The site considered here, on elongation factor Tu from an unclassified Massilia, asks a binder to reconcile different kinds of chemistry. Its strands offer backbone hydrogen bonds, its nonpolar side chains need cover from water, and charged groups lie close to both. The binder is a 91-residue miniprotein. All structures and binding outcomes described here are computed predictions, with no affinity measurements behind them.

Target sequence: MTIPSYHHITAKIRMLTPERGGRASPIPGGEFTGILAARGQQFSFRCRMPEGGLAPGVTATVDIEFMFPELALPFFKVLNEFTLWEGVTIGHGRVVKLPEA

Starting binder sequence: MSQREKAREIAARLRRRFPGLPMVINVEGEPDEEYSSAEDQGVRRAVHVRTPILLARLSVEEIVRKAVEEIERLQREGPVLLVIKQPEELR

Predicted complex (target, then binder):
């Protein structure tokens, strides 16, 4: 069974190491949700993590869907940078591309 | 209705719909970051409604409807822990 995939940006993200204040354990594979922060504003997002998850210190390219995309998208243009937040900052990222219309 | 009143109403509605779910709805102001030493910030499926732009642009009803939809969807796929840490200085 194939579940439809929605995304509003494609971004390269890097997880902080525990020494830098990030997660002590990997984000497991599958759907992950949290907050992206840019220019002092926070936006709920979800994305699909790779099958093996995403360990501290690791970089991955992911497709990100926002809960309220019309409000979020002006903050996430190509090359815009952002942080990932889950009660504390757990990573940072940069927008790589937007999907085709 | 002020952004604080909206955030309070949203939180109240979500708490009634999902008793026991920890959630934080900030009111207008600077973002509060909660610094936590919790090691396992782990497997979380979070729905966050914490942004001044959301509170300024959307109605309480619209925000709650979307949040309920997301929470219900996530709960149906498996165990979900919603972690929205409340700022230590609630405004």
């Amino acid at each position: 069974m194939t579940i439809p995939s929605y995304h509003h940006i494609t971004a390269k993200i890097r997880m902080l190491t525990p020494e830098r204040g990030g997660r002590a354990s990997p984000i497991p594979g599958g759907e992950f949700t949290g907050i992206l922060a840019a220019r002092g504003q926070q936006f709920s997002f979800r994305c699909r993590m790779p099958e093996g998850g995403l360990a501290p210190g690791v970089t991955a390219t992911v497709d990100i869907e926002f809960m309220f995309p019309e409000l979020a998208l002006p903050f996430f243009k190509v090359l815009n940078e952002f942080t990932l937040w889950e009660g504390v900052t757990i990573g940072h990222g940069r927008v790589v591309k937007l999907p085709e219309a | 209705m002020s952004q604080r009143e909206k955030a309070r109403e949203i939180a109240a509605r979500l708490r009634r719909r999902f008793p026991g779910l920890p959630m934080v709805i900030n009111v207008e102001g600077e973002p509060d970051e909660e610094y936590s030493s919790a090691e396992d910030q782990g497997v979380r499926r979070a729905v966050h409604v914490r942004t001044p732009i959301l509170l300024a642009r959307l109605s309480v009803e619209e925000i709650v409807r979307k949040a309920v939809e997301e929470i219900e969807r996530l709960q149906r796929e498996g165990p979900v822990l919603l972690v929205i840490k409340q700022p230590e200085e609630l405004r």

Initially, the binder's second strand lies along the target's Thr33 and Ser44, while its second and third helices cover the target's Met67, Phe68 and Leu71. Each round makes replacements in the binder and is compared with the parent sequence, the best design up to that point.

Round 1 combines P31E, T51N and V83K. Binder Thr51 rests against target Gln42, whereas Pro31 and Val83 have no steady partner. Predicted affinity decreases, and no reliable complex emerges, so the loss cannot be assigned to any one replacement.

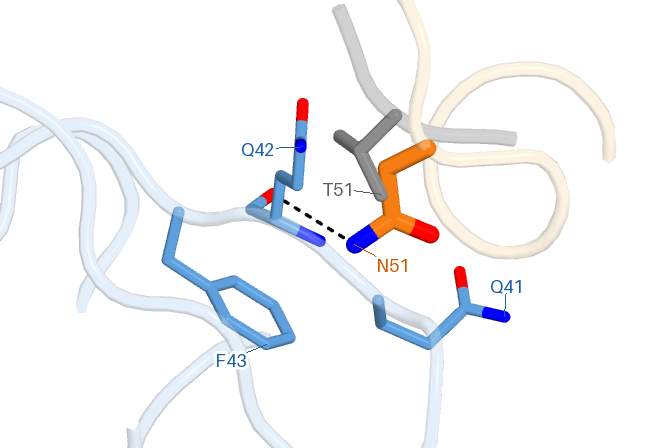
T51N beside target Gln41, Gln42 and Phe43, with the old side chain gray, the new one orange and target residues blue. Here and below, any dashes link polar atoms that lie close in one sampled model; some don't hold up in repeat predictions, and the text doesn't count them.

Round 2 tests L58E, at a loop leucine that contacts target Phe68 and Leu71. The replacement is predicted to impair binding, and the binder's placement becomes uncertain. A carboxylate probably pays too much to shed water against these nonpolar side chains.

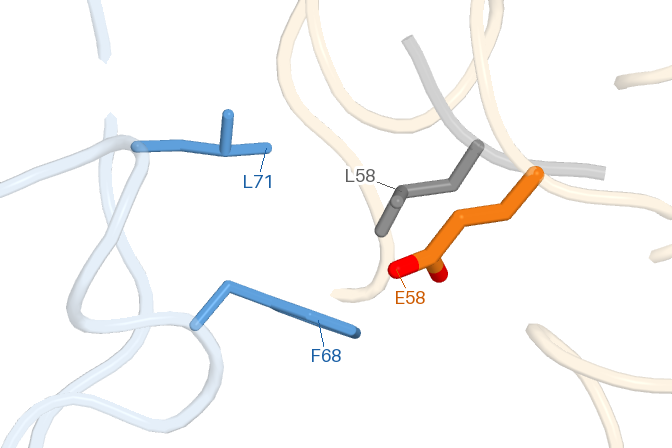
L58E, overlaid on the parent's pose, with target Phe68 and Leu71.

Round 3 replaces binder arginines through R45I, R57K and R73Y. Arg45 and Arg73 form salt bridges with target Glu31, and Arg57 touches target Leu71. The result is a predicted loss, again without a dependable pose. Removing the charge pairing with Glu31 is a plausible cause.

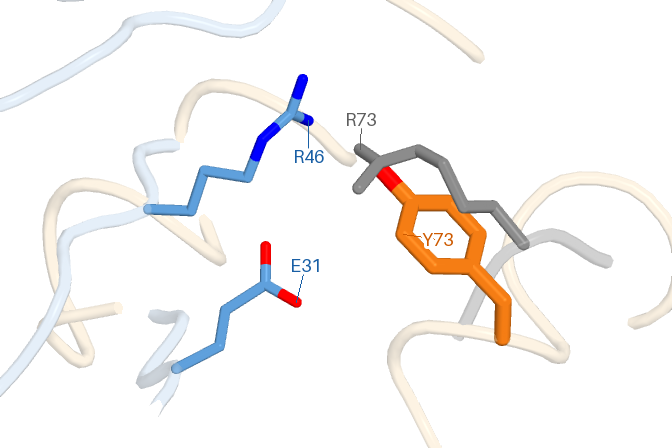
R73Y, overlaid on the parent's pose, with target Glu31 and Arg46.

Round 4 introduces V47F, H48L and L54E. Binder Val47 touches target Met67, His48 contacts target Ile35 and makes a backbone hydrogen bond to Ser44, and Leu54 lies against target Phe68 and Leu71. There is a large predicted gain, and this variant becomes the parent sequence. In a shifted pose, Phe47 spreads across target Thr33, Gly34, Ile35, Trp85 and Glu86 and takes over the backbone bond to Ser44. Leu48 makes only glancing contact, and Glu54 keeps the leucine's partners. Binder Asn26 now reaches target Trp85, and binder Glu28 hydrogen-bonds to target Gln42. The broad nonpolar coverage by the ring is an attractive explanation, although its contribution is not isolated.

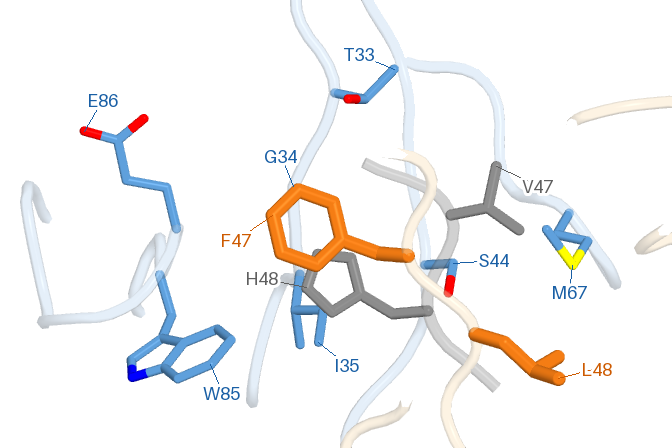
V47F and H48L with target Thr33, Gly34, Ile35, Ser44, Met67, Trp85 and Glu86.

Round 5 applies E28K, I53N and K85E. Binder Glu28 and Lys85 both hydrogen-bond to target Gln42, Lys85 also lies along target Ile35 and Trp85, and Ile53 sits among target Gln41, Leu71 and Phe75. Predicted affinity decreases sharply. The binder moves, leaving Lys28 and Glu85 just grazing target Gly87. Asn53 bonds to the Gln42 backbone, which apparently cannot repay the lost packing and hydrogen bonds.

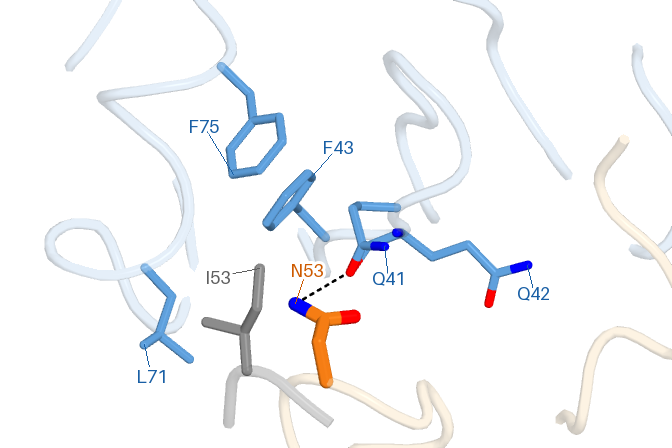
I53N with target Gln41, Gln42, Phe43, Leu71 and Phe75.

Round 6 examines V83K alone, at a position in the binder's third strand with no steady target contact. Predicted binding is reduced. Lys83 only brushes target Glu86, but the pose shifts, and the Asn26 and Glu28 contacts from round 4 disappear. The effect may be indirect, since valine suits a strand better than lysine does.

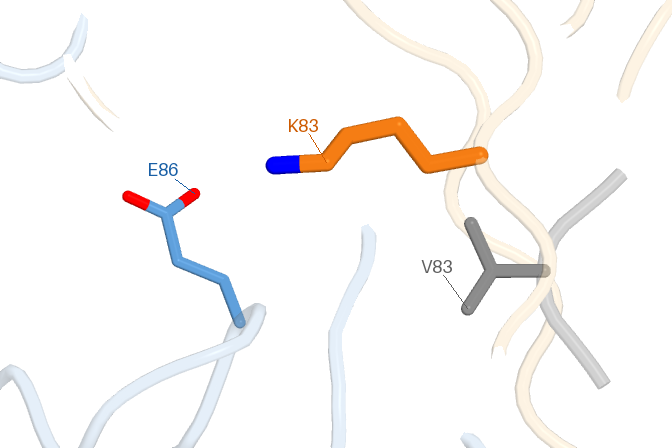
V83K near target Glu86.

Round 7 brings together E28L, F47W and K66F. These alter the binder's Glu28 bond to target Gln42, its ring over target Ile35 and Trp85, and its Lys66 contact with target Met67 and Phe68. A large predicted loss follows, with no trustworthy binding mode. Tryptophan may be too bulky here, but either accompanying replacement could be responsible.

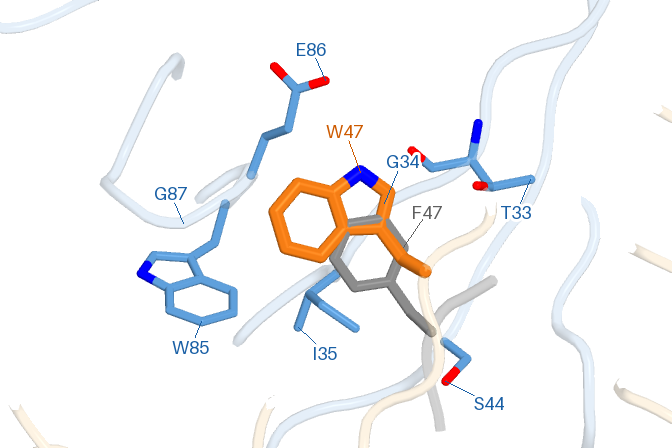
F47W with target Thr33, Gly34, Ile35, Ser44, Trp85, Glu86 and Gly87.

Round 8 consists of R57Y, E70S and R73Y. Binder Arg57 touches target Leu71, while Glu70 and Arg73 form salt bridges with target Arg46 and Glu31, respectively. The combination is predicted to impair binding severely. In an altered pose, Tyr57 still meets Leu71 and Tyr73 hydrogen-bonds to Glu31, but Ser70 scarcely reaches target Met67. Neutral hydroxyls seem to be poor substitutes for the complementary charges.

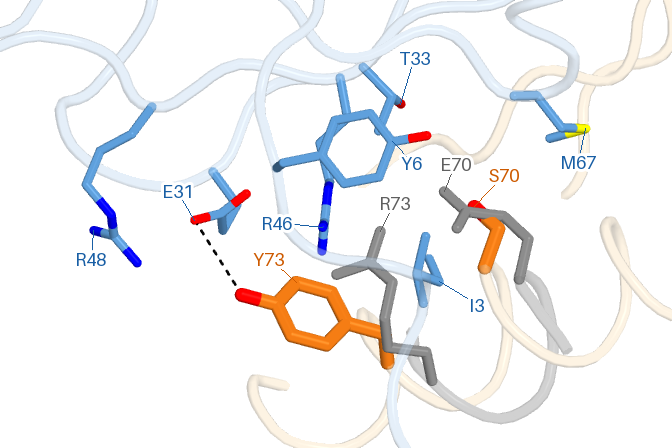
R73Y and E70S, with target residues including Glu31, Thr33, Arg46 and Met67.

Round 9 takes T51N alone, where the binder's loop threonine now hardly meets target Gln42. Predicted affinity increases, and the replacement joins the parent sequence. Asn51 hydrogen-bonds to the Gln42 backbone, and binder Leu48 settles against target Met67. The amide probably reaches a partner that the shorter threonine cannot. The loss in round 1 may therefore reflect the other replacements or the different parent.

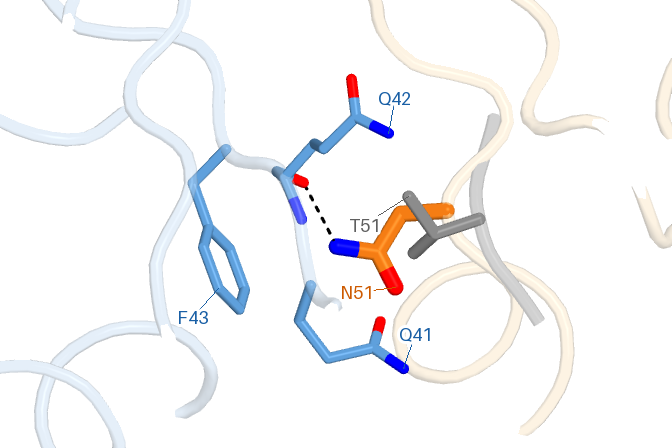
T51N with target Gln41, Gln42 and Phe43.

Round 10 makes Y35H, L48V and L58V. Binder Tyr35 contacts target Gly87, Leu48 contacts target Met67, and Leu58 spans target Phe68 and Leu71. Predicted binding is greatly reduced. Although His35 gains a hydrogen bond to target Glu86, Val48 loses Met67 and Val58 loses Leu71. The valines are probably too short to cover this nonpolar patch.

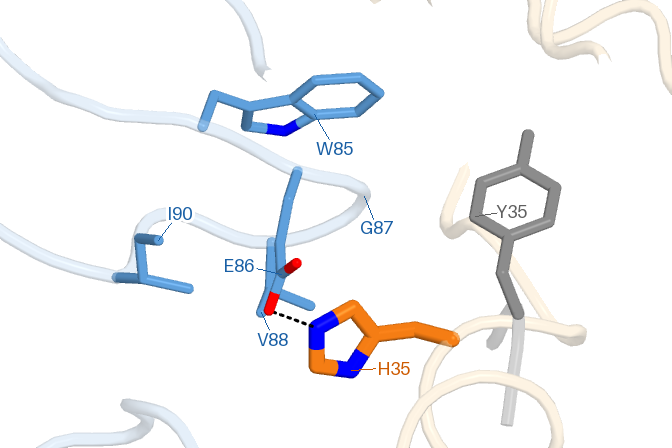
Y35H with target Trp85, Glu86, Gly87, Val88 and Ile90.

Round 11 comprises E28T, L48H and R73K, at binder residues that engage target Gln42, Met67 and Glu31, respectively. The predicted loss is large. Thr28 has no steady partner, His48 leaves Met67, and Lys73 loses the salt bridge while remaining near the like charge of target Arg46. As the pose shifts, binder Phe47 also loses its backbone bond to target Ser44. Retaining a positive charge at position 73 appears insufficient in this combination.

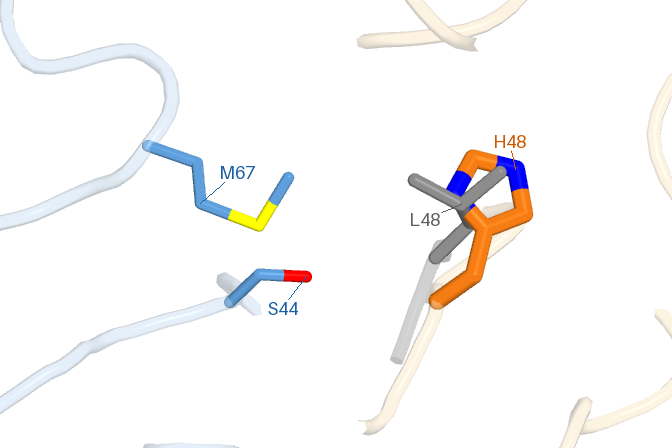
L48H with target Ser44 and Met67.

Round 12 tests E54R, in the binder's second helix, where the glutamate lies against target Phe68 and Leu71. Predicted affinity decreases steeply, and no convincing pose is found. Since this position accommodates both leucine and glutamate, arginine's length or positive charge, close to binder Arg57, is a likelier problem than polarity itself.

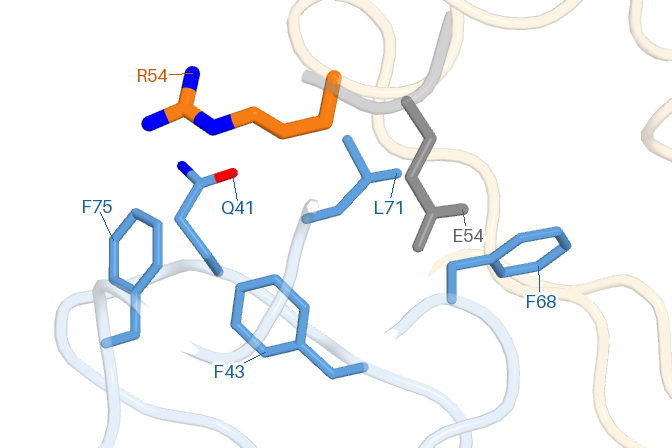
E54R with target Gln41, Phe43, Phe68, Leu71 and Phe75.

Round 13 makes L74E, at a leucine in the binder's third helix that only skims target Glu31. This is predicted to impair binding greatly. Glu74 places a negative charge beside Glu31, whose salt bridge with binder Arg73 is lost, as are the bonds from binder Glu28 and Lys85 to target Gln42. Charge repulsion is the likely trigger.

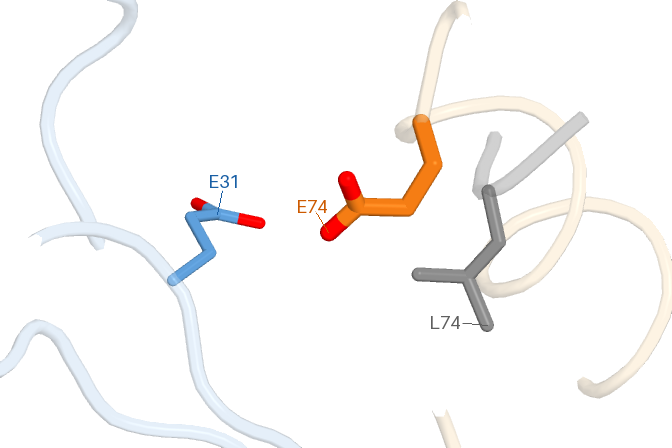
L74E beside target Glu31.

Round 14 introduces V49L, at a binder strand valine nestled against target Ile35, Gln42 and Phe43. The outcome is a large predicted loss. Leu49 keeps these partners and adds a backbone bond to target Ser44, so its own contacts do not explain the result. The larger side chain may displace its neighbours, since binder Asn26 leaves target Trp85 and binder Glu28 releases Gln42.

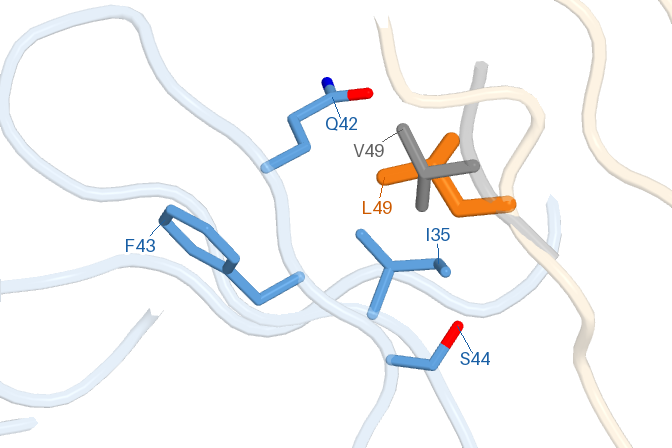
V49L with target Ile35, Gln42, Phe43 and Ser44.

Round 15 combines D40E, I53V and L74W. Binder Asp40 hydrogen-bonds to target Ser25, Ile53 contacts target Gln41, Leu71 and Phe75, and Leu74 lies at the margin of target Glu31. Predicted binding is much reduced, and the complex cannot be modelled with confidence. Thinner packing at position 53 or crowding at position 74 could contribute.

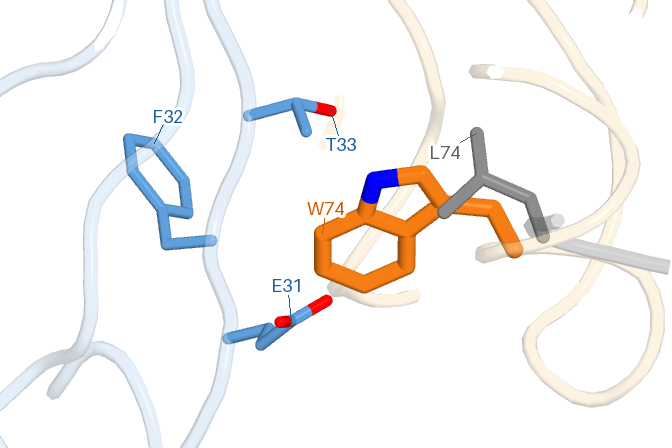
L74W with target Glu31, Phe32 and Thr33.

Round 16 applies Y35F, E54L and K85Q. Binder Tyr35 touches target Gly87, Glu54 touches target Phe68 and Leu71, and Lys85 lies along target Ile35 and Trp85 while bonding to Gln42. Predicted binding is essentially unchanged, and the parent sequence is retained. Leu54 and Gln85 reproduce their predecessors' contacts, and Phe35 extends to target Trp85 and Glu86, while some contacts elsewhere are exchanged. These positions appear to allow some latitude, although opposing effects could cancel.

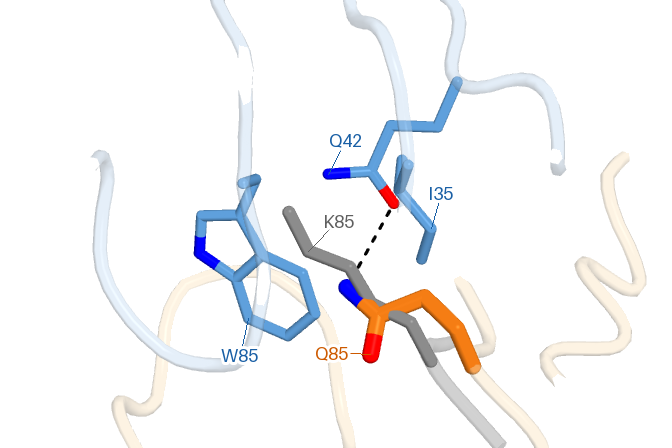
K85Q with target Ile35, Gln42 and Trp85.

The best design overall is that of round 9, carrying V47F, H48L, T51N and L54E. Its interface is modelled with confidence, and its predicted binding is far better than that of the starting design.

Final binder sequence: MSQREKAREIAARLRRRFPGLPMVINVEGEPDEEYSSAEDQGVRRAFLVRNPIELARLSVEEIVRKAVEEIERLQREGPVLLVIKQPEELR

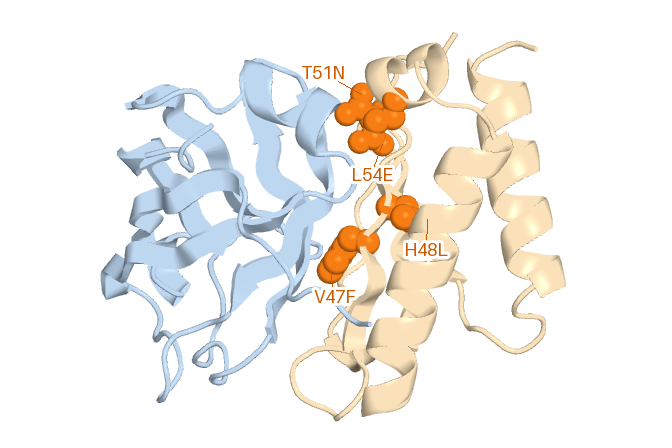
The final complex, with the target pale blue, the binder pale orange and side chains that differ from the start shown as orange spheres.

The predictions favor a binder strand with closely fitted nonpolar side chains: Phe47 over target Ile35 and Trp85, Leu48 against target Met67, and the compact Val49 beside target Phe43. Binder Ile53 and Leu58 extend this cover over target Phe68, Leu71 and Phe75, while position 54 accepts glutamate or, in the combination tried, leucine. Around this core, the favored design engages target Gln42 through Asn51, Glu28 and Lys85, and pairs binder Glu70 and Arg73 with target Arg46 and Glu31. The clearest choices to avoid, each tested alone, are glutamate at binder positions 58 and 74, arginine at 54, leucine at 49 and lysine at 83. Combined replacements suggest, less firmly, that shortening the nonpolar side chains or removing the salt bridges also reduces predicted affinity.